# A nanobody interface on Vibrio DNA polymerase III subunit alpha

A phenylalanine set in a helix, with aliphatic side chains for neighbours, distinguished the site studied on DNA polymerase III subunit alpha from Vibrio. The binder was a 116-residue nanobody (VHH). Structures and outcomes alike came from computation, and none was checked by experiment.

Target sequence, possibly one domain of the protein: MKEYTLDDARAVADDLSDISLFLSFTSCRENEELQVIIWERLQSQIDHLQTLLLLIKMQSALKVEQDNQALN

Starting nanobody: EVQLVESGGGQVETGGSLRLSCQASGSISIFRVLAWFRQRPGKEREFVATILKSGDSTTYGSSVKGRFTISRDNAKSTVYLQMNSLKPEDTAVYYCYAVNSSYDSWGQGTQVTVSS

Co-folded model of the target and the binder:
């Protein structure tokens, strides 16, 4: 099982921040094709972040269970 | 403000390749968005490609996807556009573009001419 980390989630959040910044400039807002592409990426990265956070939560619960077993 | 200077434009035959460079006067690591736009004869400036600082995520305009590749080299303070399988419709002035938290900046442009 691949291990997901908070660094993976941080990378997605940083990408969202960059997308948001680009959207704030007229070079992006006034270009119709770019607008469609950037909004689609924004939505995709939000979905990706939500999935990563869920996976990290599940991995943390499994890790705690494994650590308790090792201590015994 | 950081200056951007494009180079590598010129004339090439249909099917050929060119690599454009955009040299920044300072570190490009401050820019969160780097992009290429172009202006074809008689047309408005249009989006070509962008690379976001985080994750090196790239996005392309539909007319160039699969043929063009944007990349960056932070050590050289340079953004690249590799253009393959060039067509006469790619004839344009190509502009480098960069955004940081405070401002955006445009290069002066470099001419690319694709002959039949």
């Amino acid at each position: 099982m691949k291990e997901y980390t908070l660094d993976d989630a941080r990378a997605v959040a940083d990408d969202l921040s960059d997308i948001s910044l680009f959207l704030s400039f007229t070079s992006c807002r006034e270009n119709e094709e770019l607008q469609v592409i950037i909004w689609e990426r924004l939505q995709s990265q939000i979905d990706h972040l939500q999935t990563l956070l869920l996976l990290i939560k599940m991995q943390s619960a499994l890790k705690v269970e494994q650590d308790n077993q090792a201590l015994n | 403000e950081v200056q951007l200077v494009e180079s590598g434009g010129g004339q090439v035959e249909t099917g050929g390749s060119l690599r454009l460079s955009c040299q920044a006067s300072g570190s490009i690591s401050i820019f969160r968005v780097l992009a290429w736009f172009r202006q074809r004869p008689g047309k408005e400036r249009e989006f070509v490609a962008t690379i976001l600082k985080s994750g090196d995520s790239t996005t392309y305009g539909s007319s160039v996807k699969g043929r063009f590749t944007i990349s960056r080299d932070n050590a050289k303070s340079t953004v690249y556009l590799q253009m393959n399988s060039l067509k006469p419709e790619d004839t344009a002035v190509y502009y480098c573009y960069a955004v940081n938290s405070s401002y955006d900046s445009w290069g002066q442009g470099t001419q690319v001419t694709v002959s039949s």

Residues were numbered sequentially along each chain, not by an antibody scheme. That phenylalanine, target Phe22, was accompanied by Leu21 and the loop residue Phe25, and the site's charged residues included Asp15, Asp18 and Arg41. Every mutation was made in the binder, and each variant was compared with the parent sequence, meaning the best design at that point. The starting nanobody could not be placed reliably on the target.

## The three binding loops

Ser54Ile+Asn100Asp, in CDR2 and CDR3, performed about as well as the starting sequence in silico. Neither design had a dependable binding geometry, so there were no contacts to compare, and the parent sequence stood.

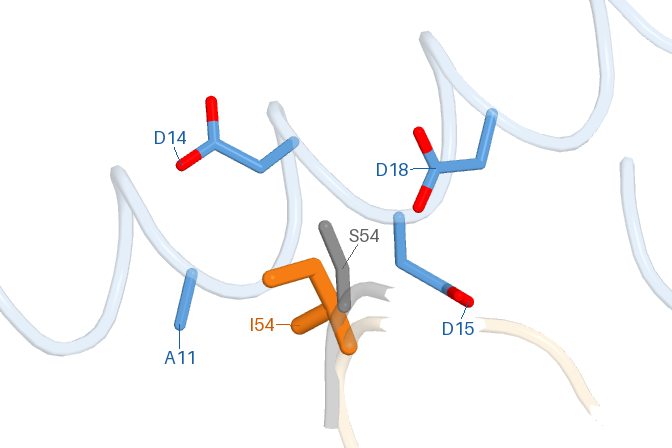
Binder mutation Ser54Ile is shown with the old side chain gray, the new one orange, and target Ala11, Asp14, Asp15 and Asp18 blue. These views use one predicted model apiece and draw its polar contacts as dashes; the text follows the consensus of the predictions, so the two can differ.

Arg32Lys+Ser57Val, in CDR1 and CDR2, was less likely to bind, by the model. It kept a positive charge and removed a hydroxyl, but with placement still uncertain, no contact explained the decline.

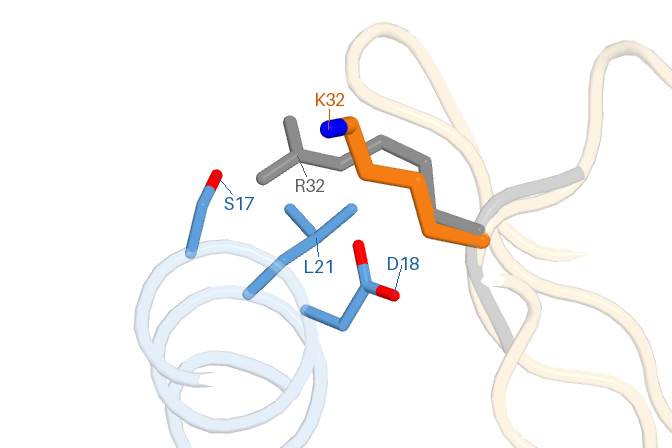
Binder mutation Arg32Lys is shown beside target Ser17, Asp18 and Leu21.

Arg32Ile+Leu52Asp also underperformed in silico and remained without a settled position. Both mutations made the binder more negative, which may have suited the target's aspartates poorly.

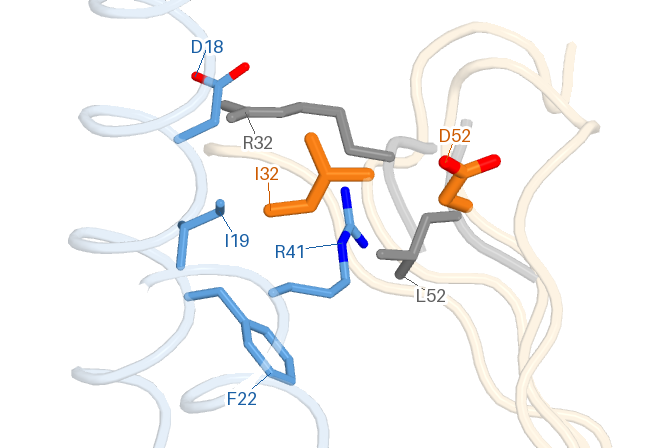
Arg32Ile+Leu52Asp appears with target Asp18, Ile19, Phe22 and Arg41, the old binder overlaid on the new pose.

Ser54His+Val99Ala outperformed the starting design in silico and became the parent sequence. A defined interface now emerged. Binder His54 lay against target Asp14 and Asp18, with backbone and side-chain hydrogen bonding to Asp18, while binder Ala99 met target Phe25. A flat ring against the helix and a smaller side chain beside Phe25 could each have helped, but their effects were not separated.

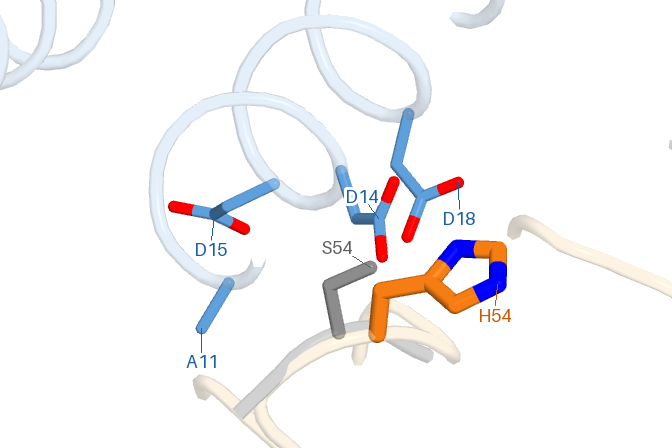
Ser54His is drawn with target Ala11, Asp14, Asp15 and Asp18.

## Around target Asp18, Leu21 and Arg41

With Lys53Glu+Ser57Ile+Ser101Gly, binding became far less likely, by the model, and the complex lost its definition. Binder Ser57 had hydrogen-bonded to target Asp15 and Arg41, which an isoleucine side chain cannot do. Binder Lys53 and Ser101 had only grazed target Asp18 and Leu21, respectively, although reversing the charge near Asp18 may have added repulsion.

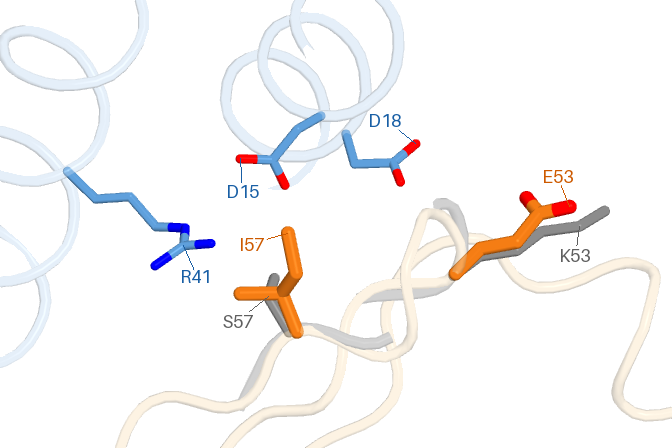
Lys53Glu and Ser57Ile are shown with target Asp15, Asp18 and Arg41.

Val33Ile+Asn100Ala was on a par with the parent sequence in silico and was not kept. Binder Ile33 preserved valine's contact with target Phe22 and also reached Leu21, while Ala100, like the asparagine, merely brushed target Leu21 and Phe25. The added packing brought no evident benefit in this pairing.

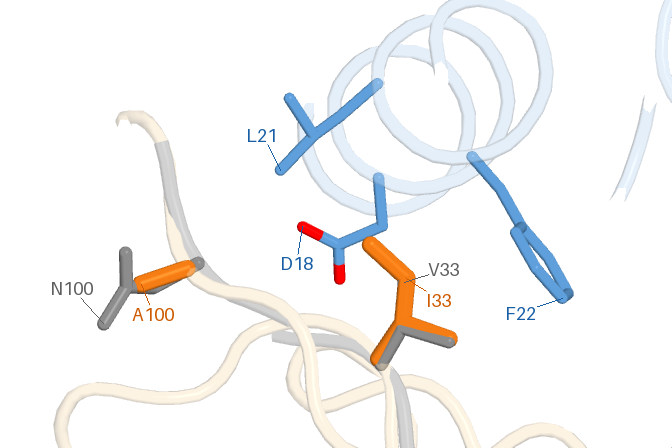
Val33Ile+Asn100Ala appears alongside target Asp18, Leu21 and Phe22.

Val33Leu+Thr59Ile+Tyr103Phe underperformed by a wide margin in silico, leaving no trustworthy placement. Binder Val33 had rested on target Phe22 and Thr59 on target Ile37, with Tyr103 at the fringe of target Phe25. Altered branching or the lost hydroxyls might have mattered, but the contacts did not explain so large a drop.

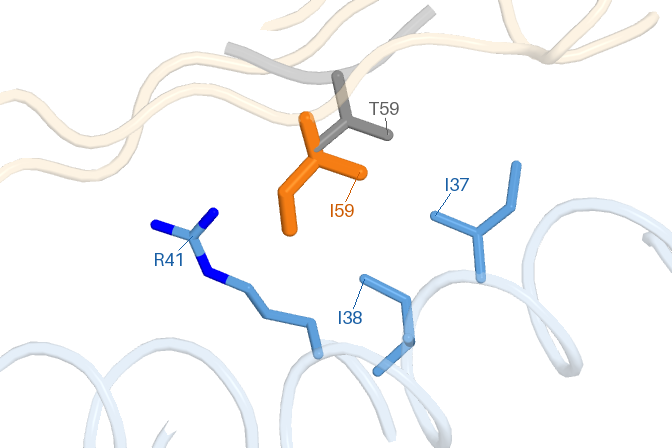
Thr59Ile is shown with target Ile37, Ile38 and Arg41.

The model rated Arg32Lys+His54Pro much less likely to bind and could not position it reliably. Binder Arg32 had formed a salt bridge with target Asp18, hydrogen-bonded to Ser17 and leaned on Leu21. Lysine lacks arginine's broad array of hydrogen-bond donors, and proline has neither an aromatic ring nor a backbone NH, so either mutation could have disrupted this patch.

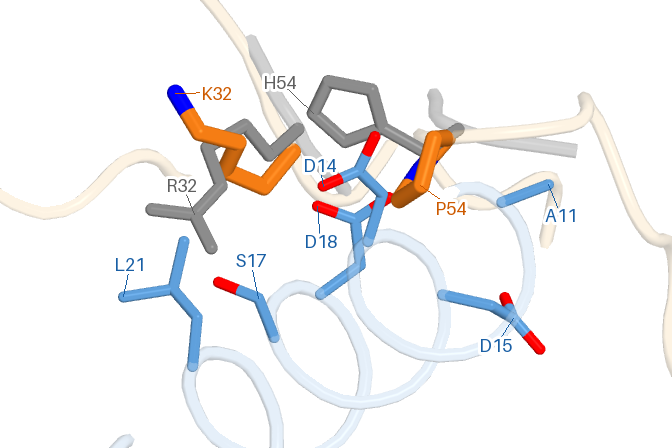
Arg32Lys+His54Pro is overlaid on the earlier design's pose, with target residues including Asp14, Ser17, Asp18 and Leu21.

## Around target Phe22 and the Phe25 loop

Leu52Tyr+Asp104Glu was more likely to bind, by the model, and was carried forward. Binder Tyr52 kept leucine's contacts with target Asp18 and Ile19 and extended to Phe22. The longer Glu104 stayed against target Phe25 and hydrogen-bonded to Ser27, while binder Tyr97 lost its hydrogen bond to that serine and Trp106 its packing there. In the binder framework, Phe37 gained contact with target Phe22, and Phe47 with target Ile37. Fuller burial of the hydrophobic patch plausibly contributed.

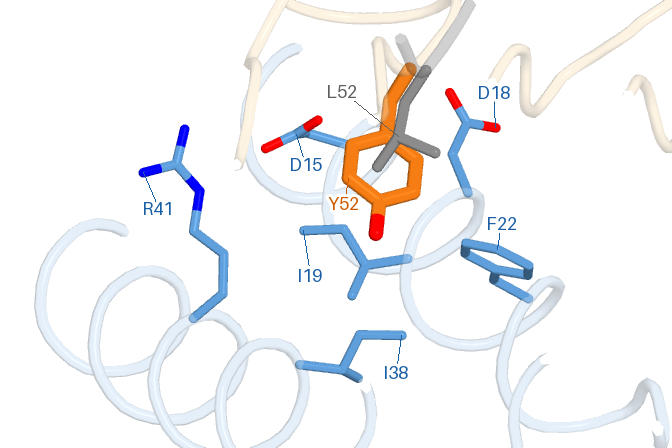
Leu52Tyr is drawn among target residues including Asp18, Ile19 and Phe22.

His54Val+Ser101Gly+Tyr103Trp greatly underperformed the new parent sequence in silico, and its orientation was unresolved. Valine could reproduce neither histidine's flat surface nor its hydrogen bonding to target Asp18. Because binder Ser101 and Tyr103 had made only marginal contact, position 54 was the likeliest cause, though not an isolated one.

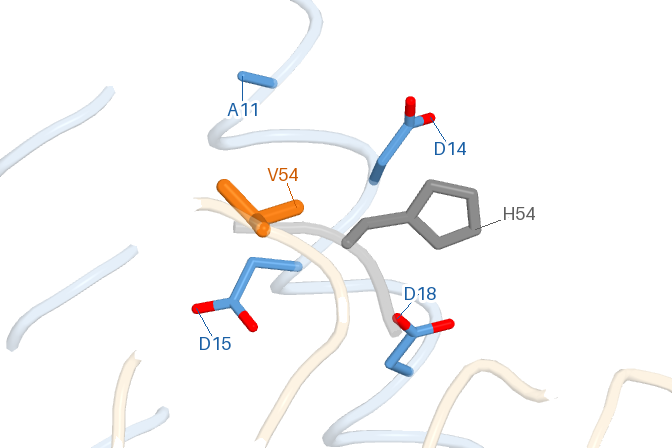
His54Val appears with target Ala11, Asp14, Asp15 and Asp18.

For Val33Ser+Lys53Arg+Tyr97Phe, the modelled likelihood of binding fell sharply, and no credible complex formed. Binder Val33 and Tyr97 had both touched target Phe22, with Tyr97 also against Ser27, whereas binder Lys53 had scarcely reached target Asp18. A small polar serine may have been a poor partner for the Phe22 ring.

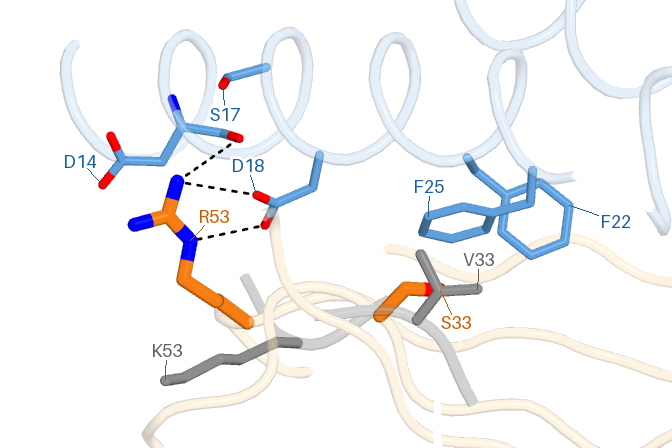
Val33Ser and Lys53Arg are shown with target residues including Asp18, Phe22 and Phe25.

His54Ile+Asn100Asp underperformed heavily in silico, again without a reliable geometry. Binder Asn100 had been peripheral, while His54 had sat directly against target Asp14 and Asp18. As with valine, a branched aliphatic residue seemed ill suited to that stretch of helix, although the new charge at position 100 could have contributed.

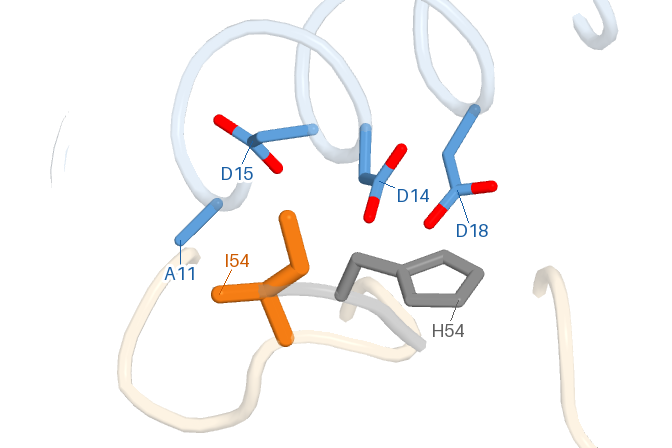
His54Ile is superimposed on the earlier design's pose beside target Ala11, Asp14, Asp15 and Asp18.

Val33Ile+Ser57Thr+Thr59Glu+Tyr97Trp outperformed the parent sequence in silico and replaced it. Binder Ile33 added target Leu21 to its Phe22 contact, and the broad Trp97 ring spanned target Phe22 and Phe25, where tyrosine had met Phe22 and Ser27. Binder Thr57 kept the hydrogen bond to target Asp15 and pressed against Arg41. Binder Glu59 remained on target Ile37 while adding packing and a salt bridge with Arg41. At target Ser27, binder Trp106 regained contact and Glu104 lost its hydrogen bond. Since Val33Ile had earlier appeared in a neutral variant, the charge pairing and larger ring were the more plausible contributors.

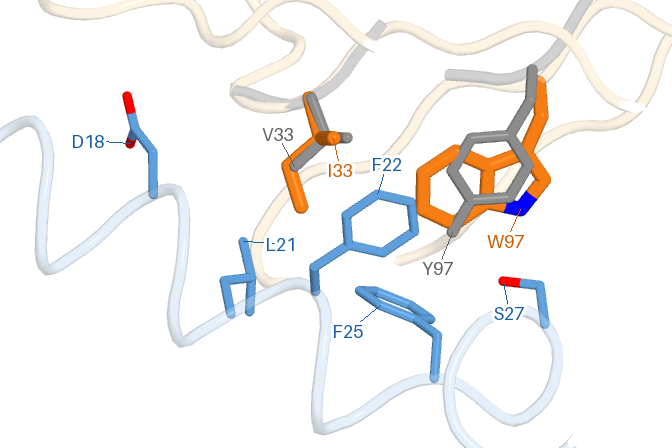
Tyr97Trp and Val33Ile are drawn with target Asp18, Leu21, Phe22, Phe25 and Ser27.

## CDR2 and the target helices

Ala35Asp+Tyr52His+Glu59Leu made binding less likely, by the model. Binder His52 retained target Asp18 and Ile19 but no longer reached Phe22, which also lost contact with binder Phe37. Binder Asp35 put a charge against that ring, where alanine had hardly touched it. Binder Leu59 still lay on target Ile37 and Arg41 but could not form the salt bridge. A new hydrogen bond from binder Thr57 to target Arg41 and contact between binder Trp97 and target Ser27 apparently did not compensate.

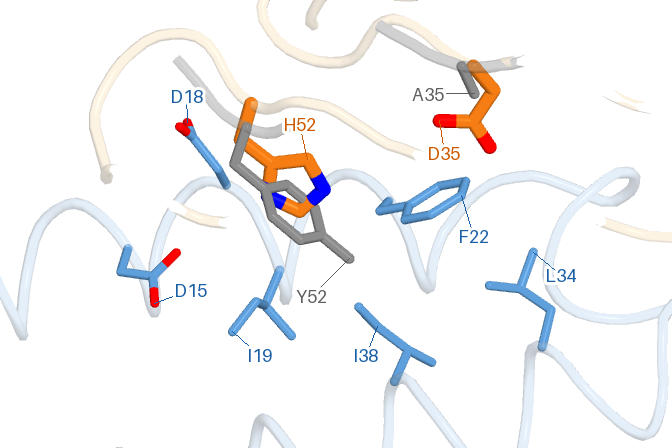
Tyr52His and Ala35Asp appear with target residues including Asp18, Ile19 and Phe22.

Tyr52Phe+Lys53Asn+His54Tyr outperformed the parent sequence in silico and was adopted. Binder Phe52 kept target Phe22 but exchanged Asp18 and Ile19 for Ile38 and Arg41. Binder Tyr54 gave up histidine's contacts with target Asp14 and Asp18 to lie along Ala11, Val12 and Asp15, while Asn53 stayed as peripheral as lysine. Binder Thr57 traded its bond to target Asp15 and its packing on Arg41 for a hydrogen bond to Arg41, and binder Phe37 left target Phe22. Hydrogen bonding from position 54 was thus dispensable here, perhaps because aromatic packing made up for it.

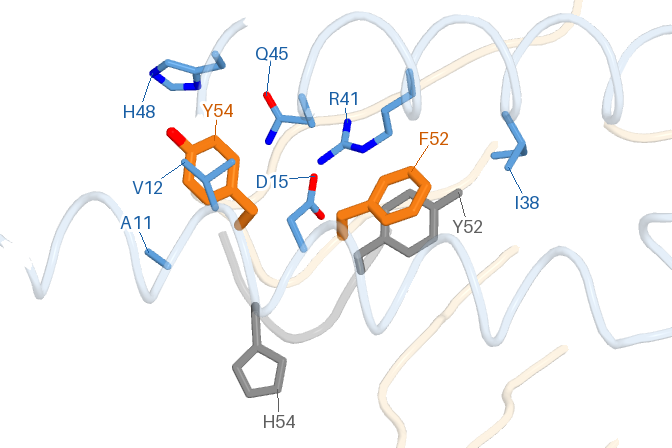
His54Tyr and Tyr52Phe are shown with target residues including Ala11, Val12, Asp15, Ile38 and Arg41.

Tyr54Asn+Glu104Val underperformed in silico and was set aside. Binder Asn54 touched target Asp15 but lost Ala11 and Val12, whereas Val104 preserved the contact with target Phe25. Binder Trp97 replaced Trp106 against target Ser27. Reduced coverage of the helix offered a reasonable explanation, although removing the charge at position 104 may also have mattered.

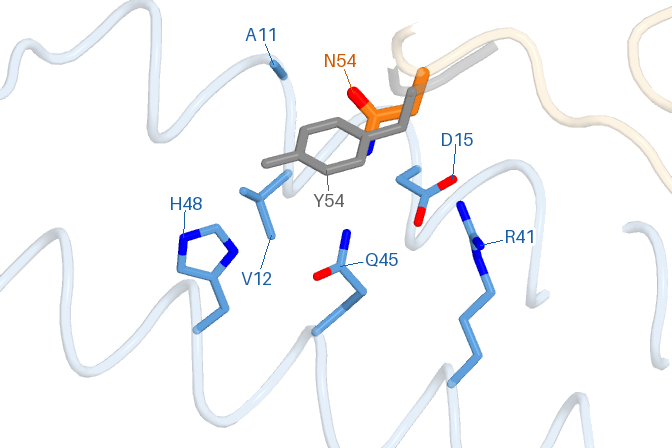
Tyr54Asn is drawn with target residues including Ala11, Val12 and Asp15.

## The whole interface

The best design carried Val33Ile+Leu52Phe+Lys53Asn+Ser54Tyr+Ser57Thr+Thr59Glu+Tyr97Trp+Val99Ala. It far outperformed the starting nanobody in silico, and its interface was predicted with confidence.

Final sequence: EVQLVESGGGQVETGGSLRLSCQASGSISIFRILAWFRQRPGKEREFVATIFNYGDTTEYGSSVKGRFTISRDNAKSTVYLQMNSLKPEDTAVYYCWAANSSYESWGQGTQVTVSS

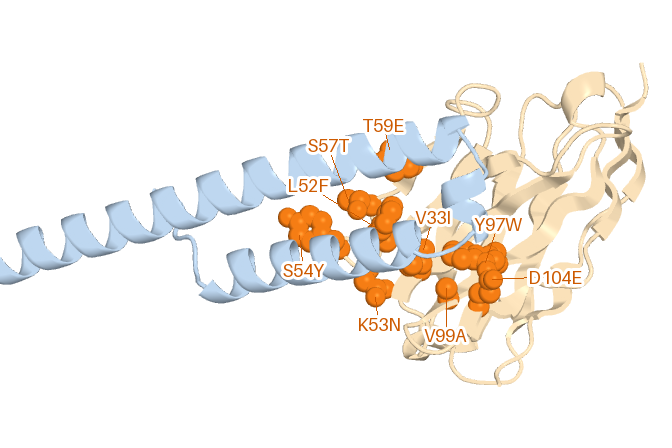
The final complex is shown with the target pale blue, the binder pale orange, and side chains that differ from the start as orange spheres.

The predictions favored a hydrophobic cover for target Leu21, Phe22 and Phe25, built from binder Val or Ile at 33, Phe or Tyr at 52, Trp at 97 and a small Ala at 99. Binder framework residues Phe37 and Phe47 extended it over target Leu34 and Ile37. At binder position 54 they favored an aromatic ring, with tyrosine reaching target Ala11 and Val12. Complementary polar groups surrounded this core: binder Arg32 for target Ser17 and Asp18, binder Thr57 and Glu59 for target Arg41, and binder Ser62 for target Glu33.

The predictions disfavored variants that replaced binder Arg32, put aliphatic residues at 57, exchanged the ring at 54 for Val, Ile, Pro or Asn, or introduced small polar or charged residues beside target Phe22. Because every variant combined mutations, these preferences remained inferences about predicted binding.